Biochemist: The target is an SRPBCC family protein from Bacillaceae.

Target sequence: MKFEFSIDIPAPRDFVWMVAQDPLVRHKWDVRISKYIVHGAQEIGAEVTIYFKVLFLRPRGKAKFLKFQPPTQSILKIESVSPPLVPTGGGTWIMEDIPGGTRMFTRFLLDSHQSKYSPDWLIKFVVKRDTTRSLKNLKKLVLELSEYENGEK

Starting minibinder: LIDALLNAESDEERMEILMIMMMMVEAYRIAMYDPDYDDIIDSPDVSFVFDDDDDDDAAQPGETEAERLRRLARRDMNALMEELRRYLQQ

Folding the sequences together gives this model.
Amino acid sequence: MKFEFSIDIPAPRDFVWMVAQDPLVRHKWDVRISKYIVHGAQEIGAEVTIYFKVLFLRPRGKAKFLKFQPPTQSILKIESVSPPLVPTGGGTWIMEDIPGGTRMFTRFLLDSHQSKYSPDWLIKFVVKRDTTRSLKNLKKLVLELSEYENGEK
Amino acid sequence: LIDALLNAESDEERMEILMIMMMMVEAYRIAMYDPDYDDIIDSPDVSFVFDDDDDDDAAQPGETEAERLRRLARRDMNALMEELRRYLQQ
């Protein structure tokens, strides 16, 4: 299963990148994640432990950065998930300059055949709903932080 | 799915099937009764492109993604309830 989402955020690319890729902030905007731990420096090869939220499930995943090129692109590969009741795969984040701000793309490749009992619409439902919620939260957070920076008193 | 549950060979497989069933019920409840569901799924702020080699449930003419996912959830929930009814009548 391949998914691509995009959102336009009226903020500079470097700022959008800084907010989106900060491990300490990830759980504040990303509804799919309760805890996000980068082991060591955030760079190619860095290992990441992710505590996911998938409806009522709380799986734990191990992932690795295959690419980390601030402020443009990162690729994270999910190497394992426990319990293995949800699809594994990989995610790519890409940021581009556009007039008036930044366009952020996120692309997912999920292994829909990992469970023979899960229908594809259920996977699509969860991915579409939660990714949309997360990207809207990210945009809101970026704009709130941008307003704070500009409106400091 | 009921047949798979009853014929599972391990507790791990039984738990997997039960969790999938519970996830389907929760998704169905959200699709049918969450007042924010349509606005989230069909949000104009977020562009969506889906490319799936296994997609055999095409959208109907004029159907939104929120409507499509609701239709599929209802279809499979109805099928699950029918399967359960047949089992209980044996």

Structural biologist: All structures and binding outcomes here are computed predictions, not measurements.

Biochemist: Suppose the binder gets I17A/I20M/M22L/F50S. What happens to binding?

Structural biologist: Predicted binding stays put, so the start remains the parent sequence. Binder A17 and M20 still touch target Y117, and L22 keeps target F56. S50 holds target F3 but loses K124. These positions seem to tolerate some change.

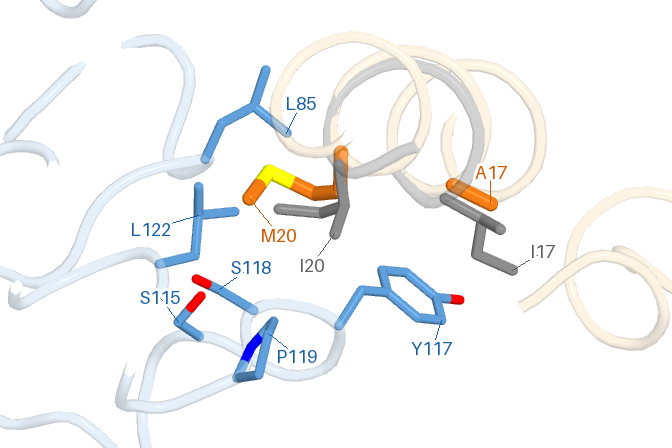
I20M and I17A near target Y117 and S118, with old side chains gray, new ones orange and target residues blue. Dashes in these pictures mark polar contacts in a single prediction; the text counts only contacts that most of the models share.

Biochemist: Would E16M/I20M/Y37F/A58D bind more weakly than the parent sequence, or more strongly?

Structural biologist: Probably neither; the predictions are roughly equal. Binder M16 loses target Y117, while M20 adds target L85. F37 still meets target F125, suggesting the hydroxyl is dispensable, and D58 makes no lasting contact.

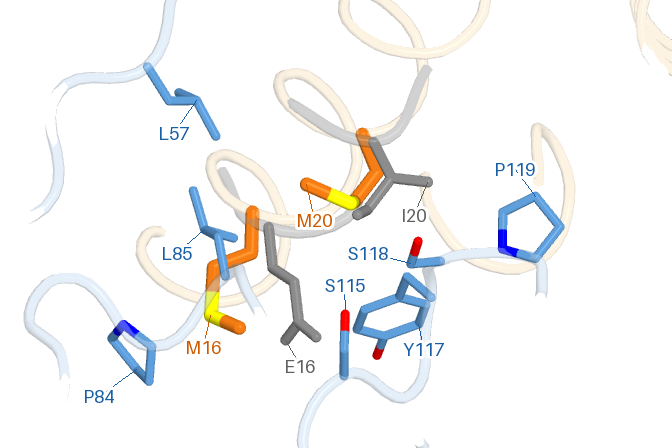
I20M and E16M near target L85, Y117 and S118.

Biochemist: How does A27V/F48E/F50D/L72Y stack up?

Structural biologist: Roughly level in predicted binding. The larger binder V27 adds target L55 and L122, and Y72 keeps target W121. On the binder's strand, D50 loses contact, while E48 gives up target F3 but forms a salt bridge with K128. Gains may offset losses.

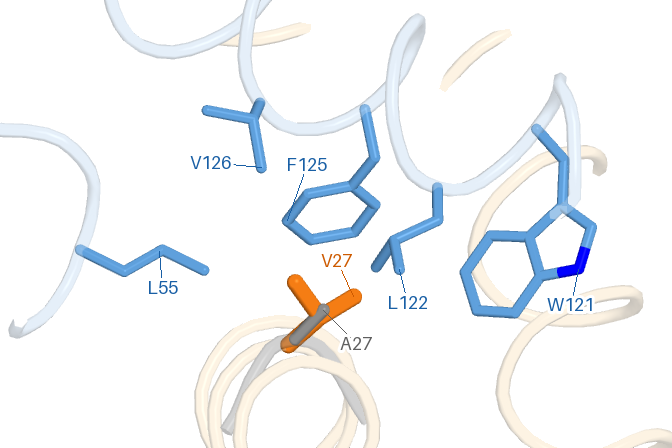
A27V among target L55, W121, L122 and F125.

Biochemist: Is E26R/F48A/D55R/L69K a gain, a loss or neutral?

Structural biologist: A large predicted loss. Binder R26 reaches target L55, but A48 loses target F3, and R55 drops the salt bridge to target K124. K69 sits against target K128. Less packing and more positive charge near these lysines could both hurt.

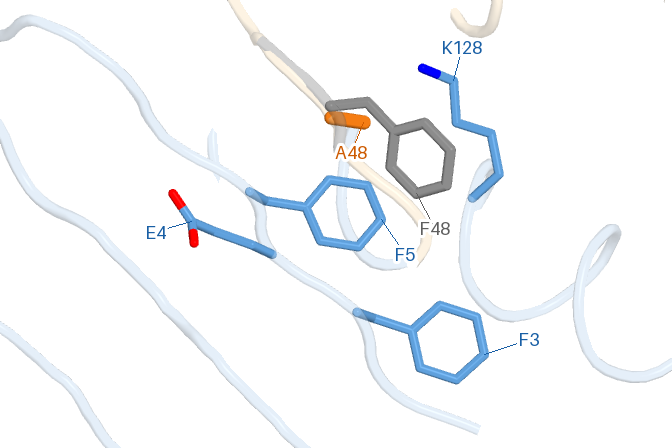
F48A beside target F3, F5 and K128.

Biochemist: What is the net effect of R29M/A31I/D51E/D53E?

Structural biologist: A net gain in predicted binding, making this the parent sequence. On the binder's second helix, A31 only grazes target F125, whereas I31 nestles against both W121 and F125. Binder E51 keeps its backbone hydrogen bond to target K2 and adds packing there; M29 and E53 make no stable contact. Covering the aromatic patch plausibly helps, though no edit is tested alone.

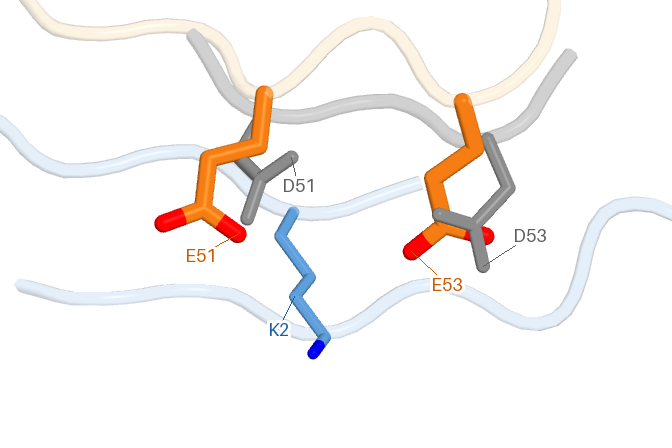
D51E and D53E with target K2.

Biochemist: Should E16Y/F50D/E53A/A73K be avoided?

Structural biologist: As a set, yes: predicted binding drops sharply. Binder Y16 adds target P83 and P84, D50 pairs with target K124, and A53 only brushes that lysine. However, K73 loses alanine's contact with target W121. A long, charged side chain may suit that spot poorly.

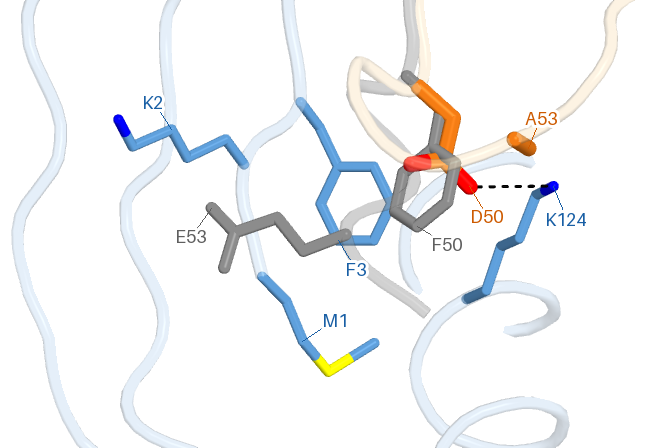
F50D and E53A near target F3 and K124.

Biochemist: What happens with M21I/S47G/E65D/R68Q?

Structural biologist: Predicted binding increases, and this becomes the parent sequence. On the binder's fourth helix, D65 gains salt bridges to target K124 and K128. Q68 hydrogen-bonds to target K124, where arginine puts like charges together. G47 keeps the backbone bond to target S6, and I21 stays off the interface. Better charge matching is the likeliest explanation, although the edits come together.

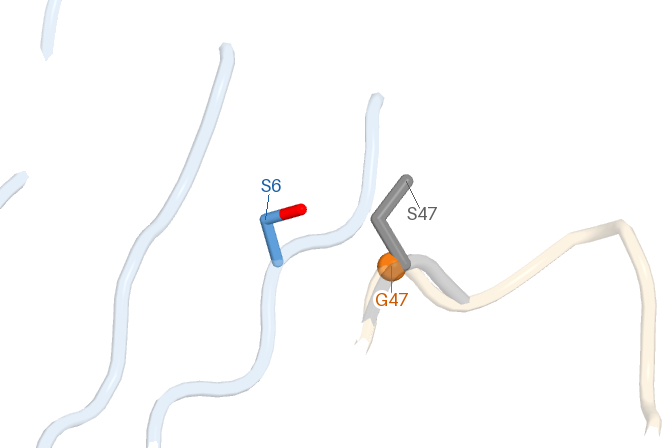
S47G beside target S6.

Biochemist: Would I17V/E51D/D55F/D65E be weaker or stronger than this parent sequence?

Structural biologist: Roughly equal, by prediction, so it isn't carried forward. Binder V17 and D51 preserve their contacts, and F55 newly touches target D120, W121 and K124. E65 keeps a salt bridge only to target K124, perhaps cancelling the benefit of the extra packing.

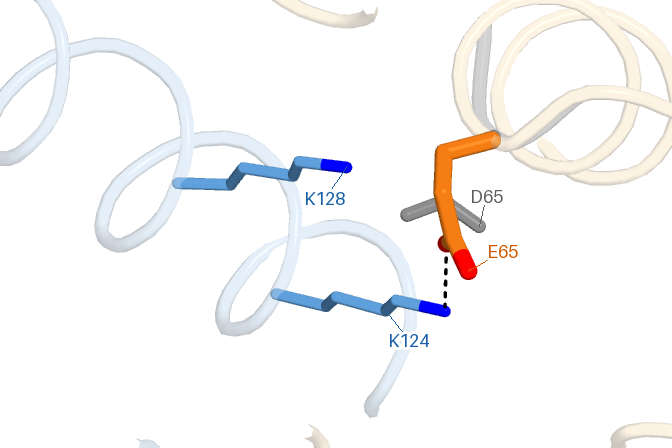
D65E with target K124 and K128.

Biochemist: How does E13I/E16V/I40Y/G47W compare?

Structural biologist: Far behind in predicted binding. Binder I13 cannot keep the hydrogen bond to target Y117, and V16 loses that ring too. Y40 hydrogen-bonds to target R129 but gives up T132 and R133. W47 adds target I7 and D8, apparently without making up the difference.

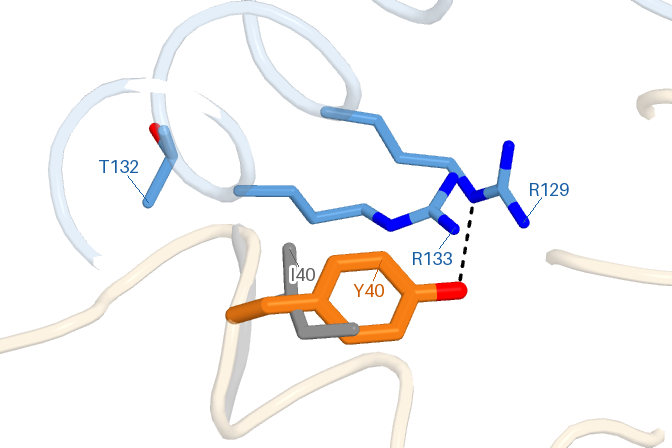
I40Y near target R129, T132 and R133.

Biochemist: Gain, loss or neutral for E13T/D45Q/F50D/D55Y?

Structural biologist: Neutral, as modelled. Binder T13 touches target Y117 without the hydrogen bond, so that bond looks optional. D50 loses target M1 but keeps F3 and forms a salt bridge with K124. Binder Q45 and Y55 only skim the surface.

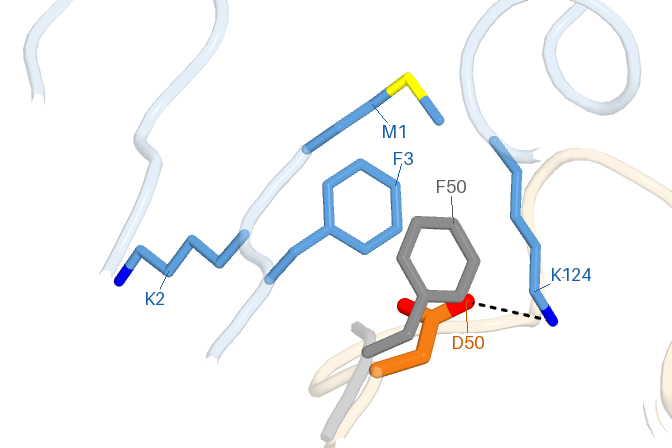
F50D beside target M1, F3 and K124.

Biochemist: What is the net effect of I17V/I31E/F50W/A73P?

Structural biologist: A large net loss in predicted binding. Binder V17 keeps its contact and W50 adds target D120, but E31 loses target W121 and F125, which offer a carboxylate little. P73 still touches target W121, though proline may strain the binder's helix. Either of those last two edits could contribute.

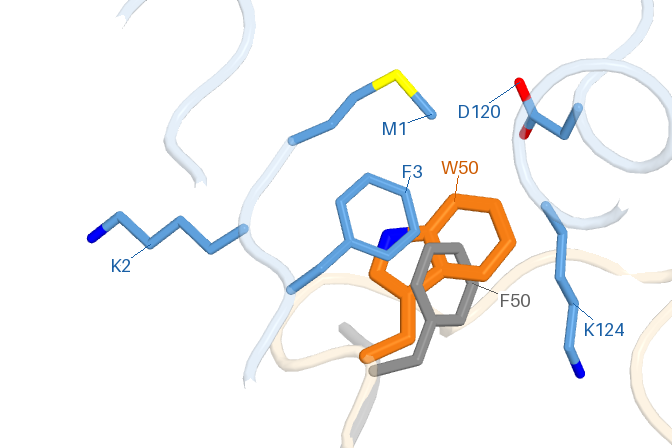
F50W near target M1, F3, D120 and K124.

Biochemist: Should I31L/E51Y/D52T/D65G be avoided?

Structural biologist: Yes, predicted binding drops. Binder L31 keeps target F125 but misses W121, and G65 forfeits both lysine salt bridges. Those losses seem to outweigh Y51 resting against target K2 and T52 removing a negative charge near target D120.

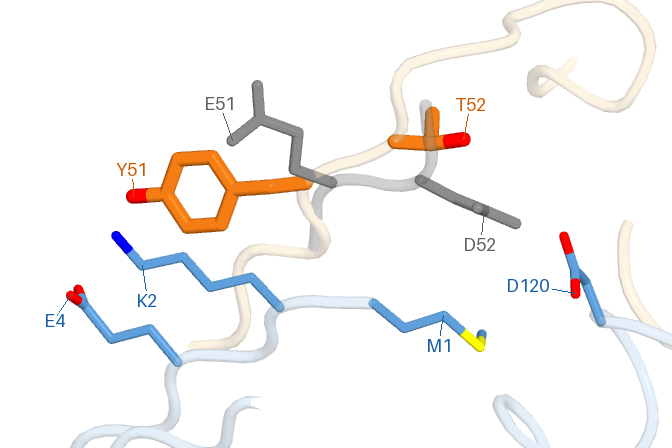
E51Y and D52T near target K2 and D120.

Biochemist: Suppose L1A/E13Q/A27L/V46E goes in. What happens?

Structural biologist: Predicted binding falls steeply. Binder A1 loses target Y117, although Q13 keeps its hydrogen bond there. L27 loses target W121, and nearby binder M22 and M23 lose target F56, so leucine may be too large where valine fits. E46 gives up valine's packing against target F5, T132 and K136.

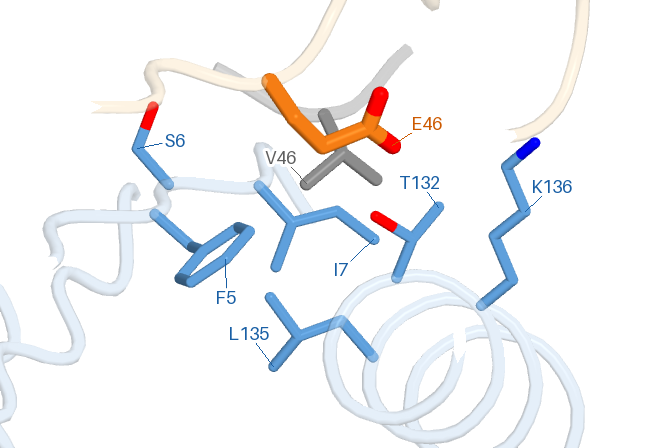
V46E near target F5, T132 and K136.

Biochemist: Would I20M/G47S/D65E/L69F bind more weakly or more strongly?

Structural biologist: More weakly, the prediction says. Binder M20 and S47 keep their contacts, while F69 trades target W121 for K128. Target K124 loses both its salt bridge from binder position 65 and its hydrogen bond from Q68. Since D65E also appears in a neutral design, the bulky F69 may be involved.

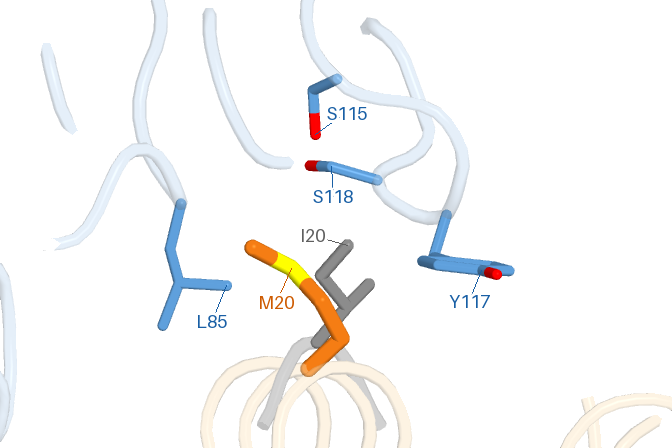
I20M beside target Y117 and S118.

Biochemist: How does A4K/E26R/G47S/A73I stack up against the parent sequence?

Structural biologist: Roughly level in predicted binding, so the parent sequence stays. Binder K4 gains packing against target Y117, and R26 touches target L55 and F56 without glutamate's hydrogen bond. S47 keeps its backbone pairing. I73 holds target W121, though binder A27 and I31 lose it. The contacts don't explain why that costs so little.

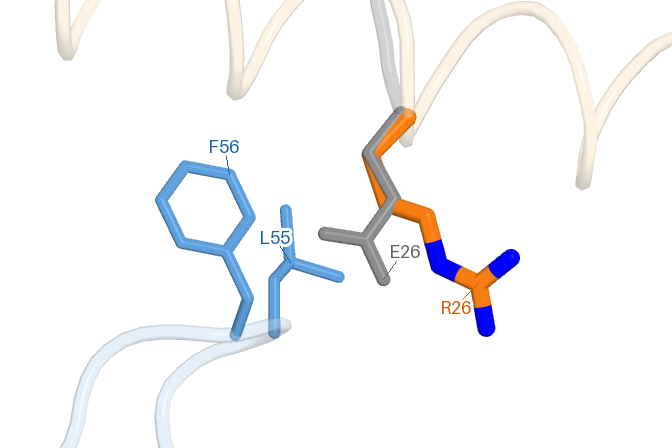
E26R beside target L55 and F56.

Biochemist: Which design is best overall?

Structural biologist: The one combining R29M/A31I/D51E/D53E with M21I/S47G/E65D/R68Q. It is predicted to bind far better than the start, with a confidently modelled interface.

Final sequence: LIDALLNAESDEERMEILMIIMMMVEAYMIIMYDPDYDDIIDSPDVGFVFEDEDDDDAAQPGETDAEQLRRLARRDMNALMEELRRYLQQ

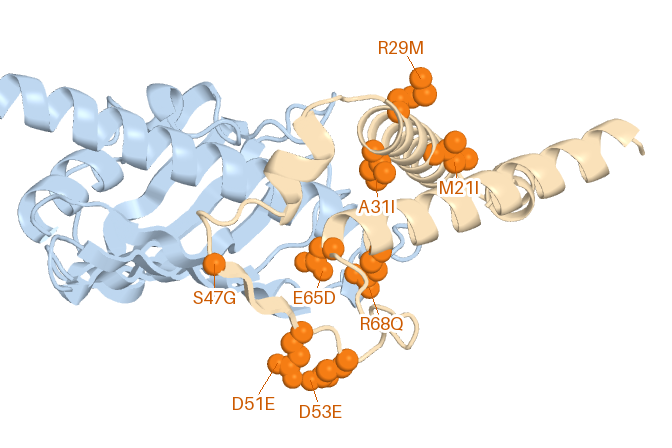
The final complex, with the target pale blue, the binder pale orange and side chains that differ from the start as orange spheres.

Biochemist: What does this target want from a binder?

Structural biologist: The predictions favor hydrophobic cover for target W121 and F125: a small side chain at binder 27, isoleucine at 31, leucine at 69, and alanine or isoleucine at 73. Nonpolar residues between binder 17 and 23 cover target F56, L85 and Y117, with some freedom of shape.

They also favor backbone pairing of binder 47, 49 and 51 with target S6, E4 and K2, supported by hydrophobic binder I40, V46 and F48, while position 50 accepts polar replacements. Target K124 and K128 are best met by aspartate at binder 65 and neutral, polar glutamine at 68.

Because the edits come in groups, the cautions are inferences. In the binder, avoid charge at 31 or 46, lysine at 69 or 73, proline at 73, bulkier residues at 40 or 69, leucine at 27, and stripping the side chain from 48 or 65.